# Designing a minibinder against an acyl-CoA thioesterase

The target is an acyl-CoA thioesterase from Eggerthellaceae, or possibly one domain of it: MEHDAYLETVRSYFADDLFAMKTSGIRIVDAEPGSSVVAVTVDERHHNAKGGVMGGLYLTMADFASAIADWDENEINMTVSSSMQFTDMPRGNELIATCSAKRRGRTMGFYDIDICDSEGRLVAHGSYSLMHRPLPAN

The starting design is a helical minibinder of 93 residues: MTPTEEFREFAAAFKAVAEEVARQAGSPGAEEREASVSSIRRHLGVLAVLLEKINSGLLGREELAEKKREFQERLEEQRRDLADLARRAAAAS

Backbone model:
Amino acid sequence: MEHDAYLETVRSYFADDLFAMKTSGIRIVDAEPGSSVVAVTVDERHHNAKGGVMGGLYLTMADFASAIADWDENEINMTVSSSMQFTDMPRGNELIATCSAKRRGRTMGFYDIDICDSEGRLVAHGSYSLMHRPLPAN
Amino acid sequence: MTPTEEFREFAAAFKAVAEEVARQAGSPGAEEREASVSSIRRHLGVLAVLLEKINSGLLGREELAEKKREFQERLEEQRRDLADLARRAAAAS
Repeated sequence: MEHDAYLETVRSYFADDLFAMKTSGIRIVDAEPGSSVVAVTVDERHHNAKGGVMGGLYLTMADFASAIADWDENEINMTVSSSMQFTDMPRGNELIATCSAKRRGRTMGFYDIDICDSEGRLVAHGSYSLMHRPLPAN
Repeated sequence: MTPTEEFREFAAAFKAVAEEVARQAGSPGAEEREASVSSIRRHLGVLAVLLEKINSGLLGREELAEKKREFQERLEEQRRDLADLARRAAAAS
């Protein structure tokens, strides 16, 4: 499948992930089998009580990025484990998650997600495992 | 060359560095190679977002020139790091 058509298929499929796209304001910037880029412009809804970015935003970005990277039109994927490390504070108001496969198998996918600011400075890292199941037959 | 074409060339150059770093698997410096690949992947993510803004007409000429200098510097840094890795690998053989 041509890259732009693949990306539009992914965007159409995930448009109804409302917690990520509507509630959190995350957008899908790029996608290929085994990799993804999502981004968000941080605003007041993402702040914790002290004015920093809530850790939950990073978790939502990593979960969404890994689901996109693992997507296959013939499968359902489900997260079975997740971990996050919060390594620094971002500069500016843009957060960018880049997800890449460590391994994609028939039953499981394993992903690394780096979250950085607009200067490329690492601010969080996620490790995600997803389980694959076939879509029900019609 | 259009700004879109110019920044796509940056993306291709970063990908080429990452591929060369990956080809050096089995050499000393596995942690340094992993850190280098991760940094390049982040720069590719930033470039993807920047291309979004360029394609939407959101950057003026001065801002594009500033971003060009920034990515030129980042790419040169990654190329120096790759050259250092290659020298250390050769010295260890």

All structures and binding outcomes here are computed, and none comes from an experiment.

The binder lays its second helix across the target's strands. From that helix, Arg41 hydrogen-bonds to target Ser100, while Arg42 pairs with target Asp114 and rests on Cys116 and Leu122. Val46 and Val49 meet target Ile96, and Glu52 pairs with target Arg27. From the third helix, Arg74 reaches the backbone of target Glu119. Each variant is built on the working design, the best so far, and compared with it.

1. Relative to the starting design, Ala30 to Gly with Leu58 to Asp makes the predicted interaction stronger. Position 30 lies in the second helix and 58 in a loop, and neither holds a steady target contact before or after. Elsewhere, binder Ser38 gains a hydrogen bond to target Asp114 and Arg41 a salt bridge to target Asp112, while Arg42 loses its bridge to Asp114. The effect may be indirect, since the edited sites do not explain it. Both edits enter the working design.

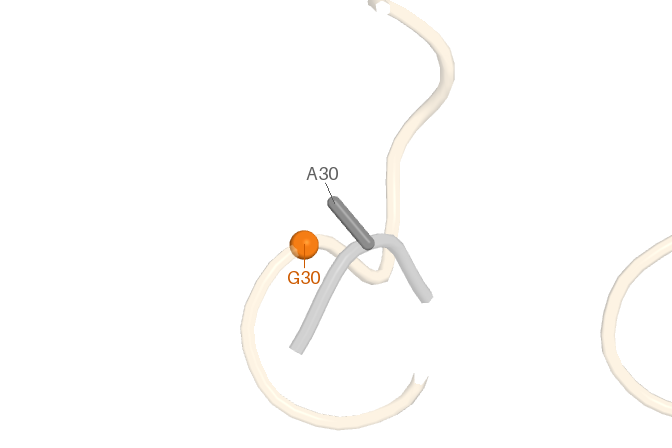
Ala30 to Gly, with the old side chain gray and the new one orange; target residues, blue in these close-ups, are too distant to be drawn here. In every panel, a dashed line is a polar contact in that particular model; the text goes by what most predictions agree on, which may be fewer bonds.

2. The binder is altered by Arg41 to Ala and Arg42 to Asn, and its predicted grip loosens greatly. Arg41 had bridged target Asp112 and Asp114 and bonded to Ser100, whereas alanine only grazes Thr98. Asn42 still meets target Cys116 but loses Asp114, Leu122 and the hydrogen bond to the Gly120 backbone. Short, neutral side chains probably lack the reach and charge that suit this acidic patch. The edits are dropped.

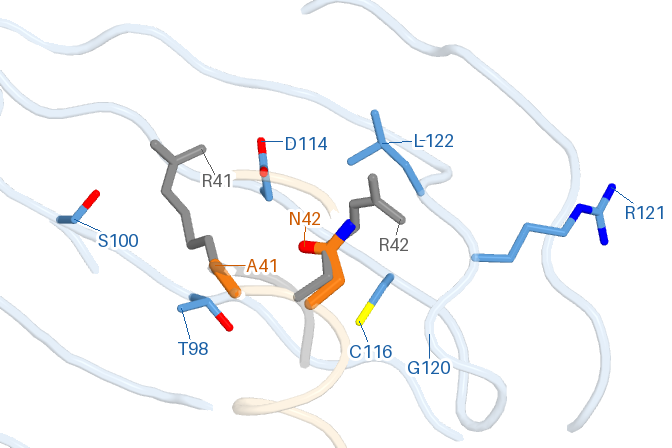
Arg41 to Ala and Arg42 to Asn, beside target Thr98, Ser100, Asp114, Cys116 and Gly120.

3. If Arg41 to Trp and Glu52 to Gln are applied, binding is expected to fall sharply. Tryptophan lies against target Thr98 and Ser100 but cannot form salt bridges with the aspartates. Glutamine keeps the contact with target Val29 and loses the pairing with Arg27. Charge is removed at both sites, so either could be responsible, and neither edit is kept.

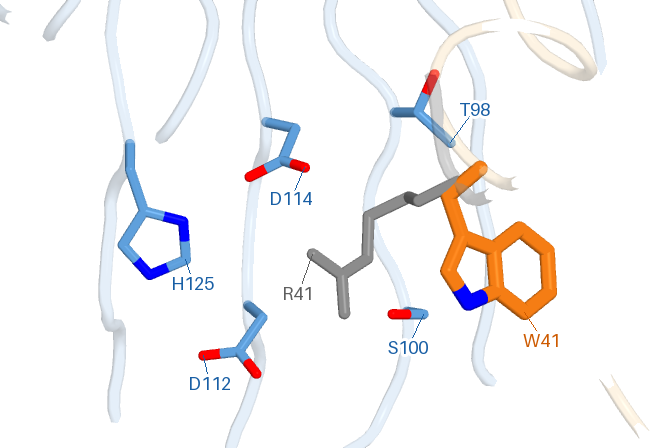
Arg41 to Trp, with target Thr98, Ser100, Asp112 and Asp114.

4. What Glu52 to Lys and Lys67 to Met produce is much weaker predicted binding. Lys52 still rests on target Val29, but it forfeits the Arg27 salt bridge and brings a positive charge near target Arg11. Position 67, in the third helix, gives up only a glancing contact with target Glu119, though Arg74 also loses its hydrogen bond there. The charge reversal is the likelier cause. The working design stands.

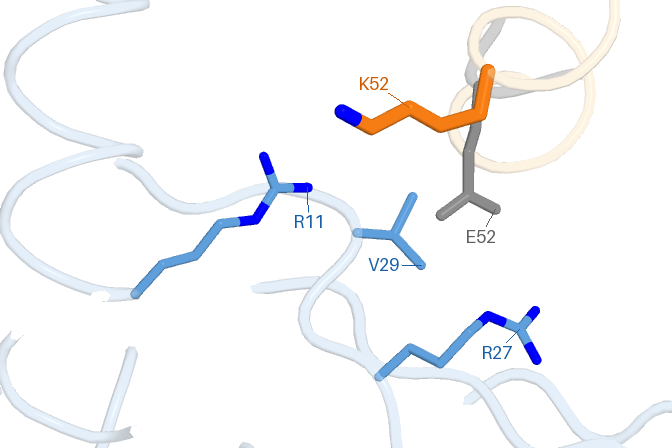
Glu52 to Lys, near target Arg11, Arg27 and Val29.

5. For Gly45 to Ala with Arg74 to Leu, the computed verdict is a loss. Gly45, in the second helix, skims target Val37, Ile96 and Thr98, and the added methyl group settles against Val37. Leucine, however, gives up Arg74's salt bridge and backbone hydrogen bond to target Glu119. The new packing may be too little compensation, or may itself shift the helix. Both edits are set aside.

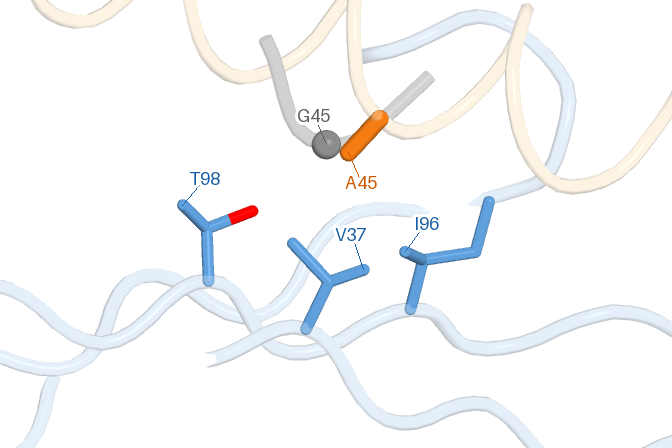
Gly45 to Ala, facing target Val37, Ile96 and Thr98.

6. With Ala48 to Lys and Val49 to Ala, predicted affinity is severely compromised. Lys48 trades alanine's packing on target Val37 for a salt bridge to Asp30. Ala49 only brushes target Val29 and Ile96, where valine sat firmly. The new charge pair apparently cannot make up for the lost nonpolar contact in this part of the second helix. Neither edit is retained.

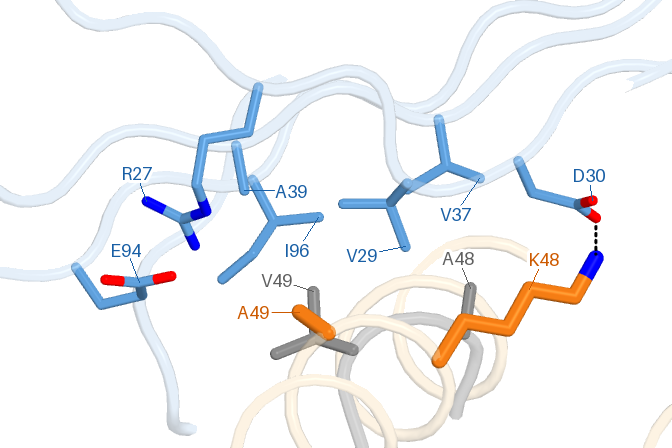
Ala48 to Lys and Val49 to Ala, with target Val29, Asp30, Val37 and Ile96.

7. Relative to the working design, Arg41 to Trp with Glu52 to Arg makes the modelled interaction far weaker. No reliable bound arrangement emerges, so the new contacts cannot be read. The edits plausibly remove the attraction to the target's aspartates and set a positive charge against target Arg27. They are discarded.

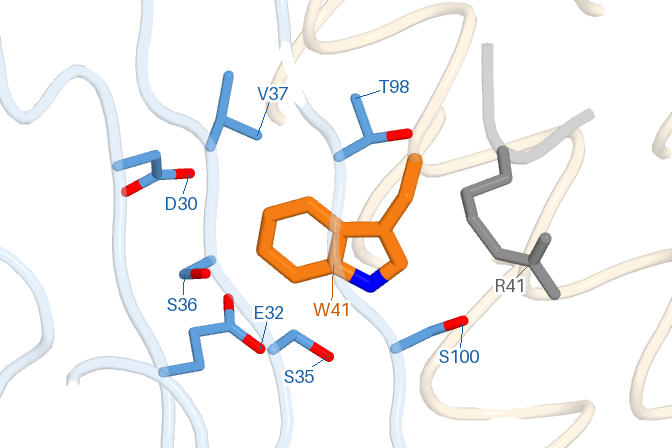
Arg41 to Trp, with target residues including Glu32, Val37, Thr98 and Ser100.

8. The binder is altered by Arg41 to Glu and Arg42 to Gln, and its computed hold slackens drastically. Its placement on the target becomes uncertain. In the original position, Glu41 would face target Asp112 and Asp114 with a like charge, and Gln42 would offer no positive charge to offset it. The working design keeps its arginines.

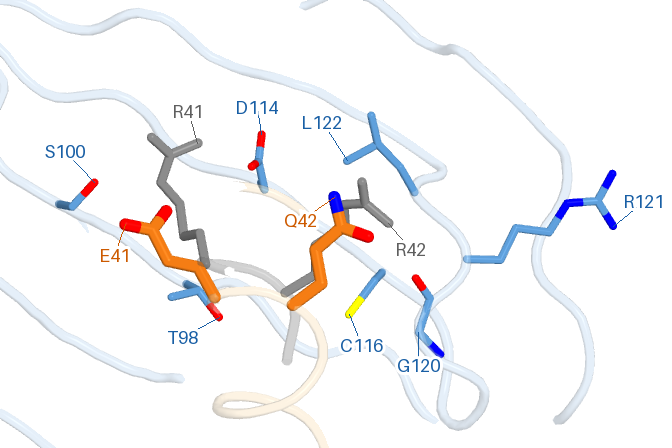
Arg41 to Glu and Arg42 to Gln, with target Ser100, Asp114, Cys116 and Leu122.

9. If Val46 to Tyr and Arg74 to Ala are applied, predicted binding goes down. Val46 lightly touches target Ile96 and the stretch from Cys116 to Gly120, and the larger tyrosine makes no firmer contact. Ala74 loses target Glu119, and Arg42 loses its hydrogen bond to target Gly120. As in variant 5, losing the charge at 74 may contribute. The edits are not adopted.

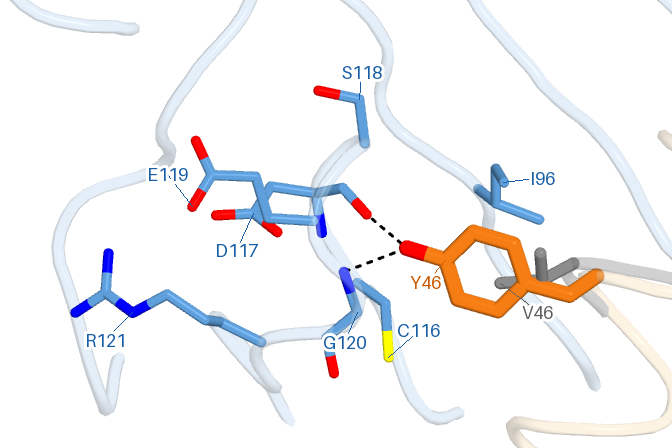
Val46 to Tyr, beside target Ile96, Ser118, Glu119 and Gly120.

10. Phe10 to Leu and Ser38 to Arg yield weaker modelled binding. Position 10, in the first helix, has no steady target contact either way. Arg38, in the second, replaces serine's hydrogen bond to target Asp114 with a salt bridge, while Arg41 loses its bridge to target Asp112. The arginines may compete for one patch, or the smaller residue at 10 may disturb the binder's own packing. Neither edit stays.

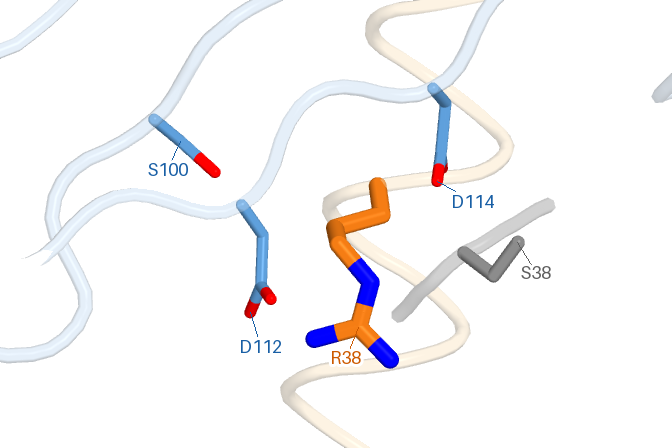
Ser38 to Arg, near target Ser100, Asp112 and Asp114.

11. For Arg41 to Gln with Glu52 to Ser, the prediction is a heavy loss. Glutamine makes only faint contact with target Thr98 and Ser100, and serine no longer engages target Arg27 or Val29. Polarity alone seems a poor substitute for long, charged side chains. The working design is unchanged.

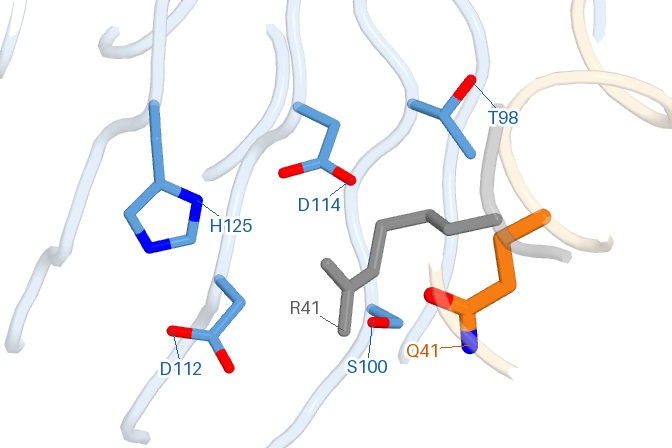
Arg41 to Gln, with target Thr98, Ser100, Asp112 and Asp114.

12. With Arg41 to Lys and Glu52 to Phe, computed affinity is much reduced. Lysine preserves the charge and the hydrogen bond to target Ser100, yet bridges neither Asp112 nor Asp114. Arginine's broad guanidinium group may span this site better. Phe52 also loses target Arg27 and Val29, so lysine cannot be judged alone. Both edits are dropped.

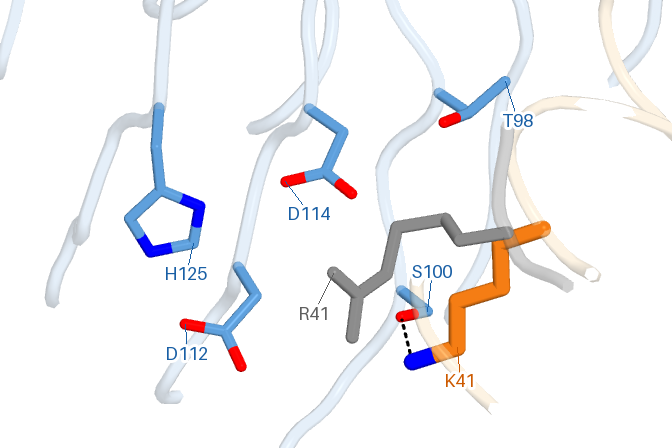
Arg41 to Lys, facing target Thr98, Ser100, Asp112 and Asp114.

13. Against the working design, Arg42 to Tyr with Glu52 to Pro leaves the predicted interaction far weaker. There is no dependable model of the complex to inspect. Tyrosine removes a positive charge beside target Asp114, while proline cannot pair with target Arg27 and may distort the second helix. Neither is carried forward.

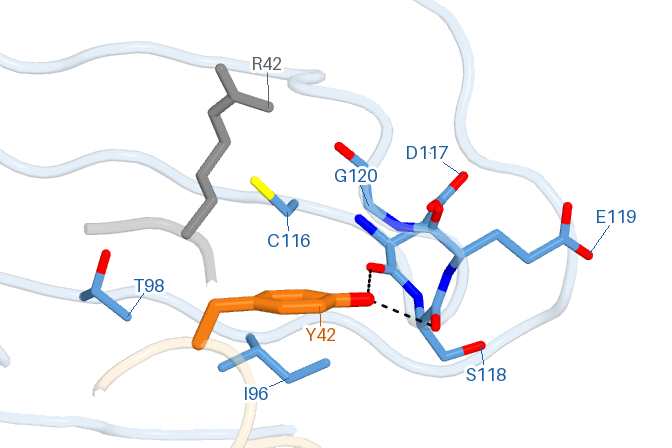
Arg42 to Tyr, with target Ile96, Thr98, Cys116 and Gly120.

14. The binder is altered by Ala11 to Lys and Ser39 to Arg, and its predicted grip tightens. Ala11, in the first helix, had no steady target contact, but lysine reaches target Asp30 and Glu32 and forms salt bridges. Position 39, in the second helix, stays out of steady contact, and binder Lys53 loses a bridge to target Glu94. Lys11 is the more evident explanation, though it is not tested alone. Both edits join the working design.

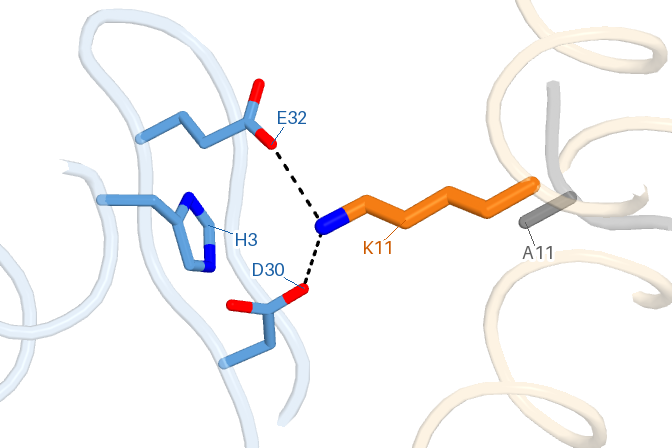
Ala11 to Lys, with target His3, Asp30 and Glu32.

15. If Arg41 to Tyr and Val49 to Ile are applied, modelled binding drops steeply. Isoleucine meets target Val29 and Ile96 just as valine does. Tyrosine rests on target Thr98 and Ser100 without arginine's hydrogen bonds or salt bridges, and binder Lys11 and Lys15 both lose target Glu32. The contacts point mainly to position 41. The edits are left behind.

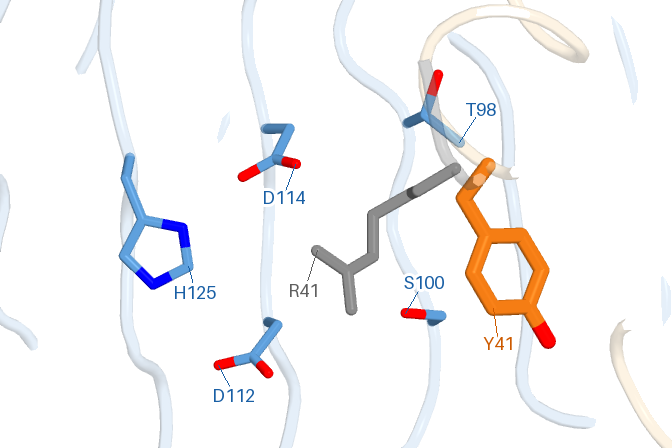
Arg41 to Tyr, beside target Thr98, Ser100, Asp112 and Asp114.

16. What Gln24 to Asn and Arg61 to Glu produce is tighter predicted binding. These positions, in the first and third helices, have no steady target contact before or after. Elsewhere, Arg42 regains its bridge to target Asp114 and Val46 settles on target Ile96, while Ser38 and Arg41 give up some contacts. The reason for the net gain is unclear. Both edits pass into the working design.

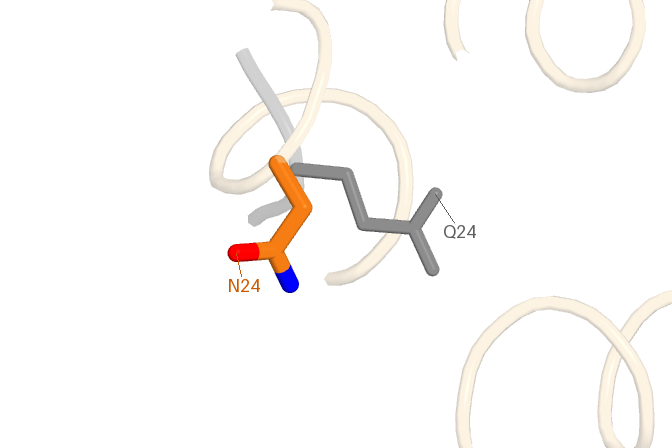
Gln24 to Asn, with no target residue near enough to draw.

17. For Lys15 to Arg with Arg74 to Lys, the computed verdict is roughly neutral. Position 15, in the first helix, still pairs with target Glu32, and position 74 with target Glu119. At these sites the charge appears to matter more than which side chain carries it. The working design stays as it is.

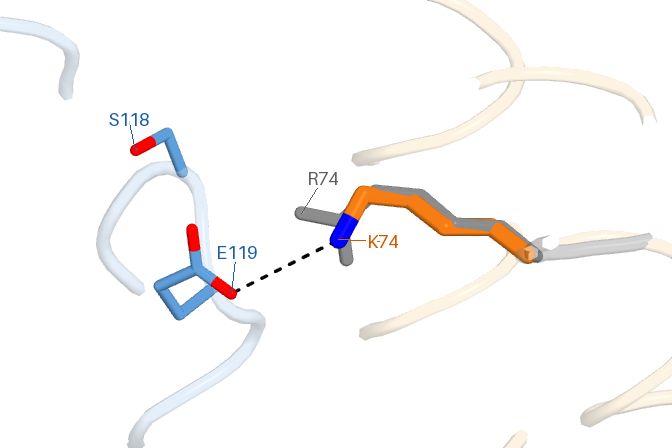
Arg74 to Lys, near target Ser118 and Glu119.

18. With Arg42 to Lys and Gly45 to Glu, expected affinity is badly compromised. The binder has no well-defined placement. Lysine may not reproduce arginine's hold on target Asp114 and the Gly120 backbone, and glutamate would push a bulky charge toward target Val37, Ile96 and Thr98. Neither edit is kept.

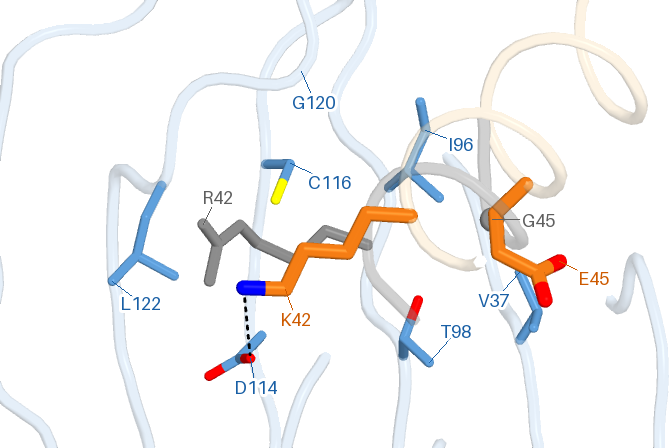
Arg42 to Lys and Gly45 to Glu, with target Val37, Ile96, Thr98, Asp114 and Gly120.

The best design overall is variant 16, which carries Ala11 to Lys, Gln24 to Asn, Ala30 to Gly, Ser39 to Arg, Leu58 to Asp and Arg61 to Glu. It is predicted to bind far better than the starting design, with a confidently modelled interface.

Its sequence is: MTPTEEFREFKAAFKAVAEEVARNAGSPGGEEREASVSRIRRHLGVLAVLLEKINSGDLGEEELAEKKREFQERLEEQRRDLADLARRAAAAS

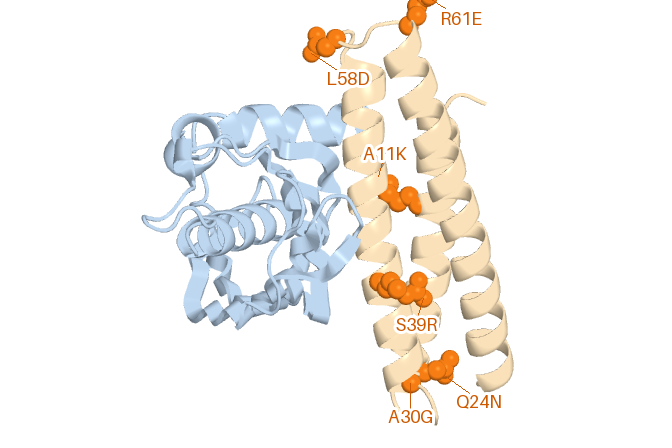
The final complex, with the target pale blue, the binder pale orange and side chains that differ from the start as orange spheres.

Because the edits came in pairs, the lessons for single positions are inferences. The predictions favor a second helix with arginine at 41, against target Thr98 and Ser100, and at 42, against target Asp114, Cys116, Leu122 and the Gly120 backbone. They favor compact nonpolar residues at 46 and 49 over target Ile96 and Val29, glycine at 45, and glutamate at 52 opposite target Arg27. Around this centre, positive side chains suit the target's acidic residues: binder Arg8 meets Asp4, Lys11 meets Asp30 and Glu32, and lysine or arginine at 15 and 74 meets Glu32 and Glu119, respectively.

The predictions argue against replacing Arg41, Arg42 or Glu52, as every variant that does so fares far worse. They also discourage a bulky charge at 45, removing the charge at 74, and gaining a salt bridge at the expense of the nonpolar packing around 48 and 49.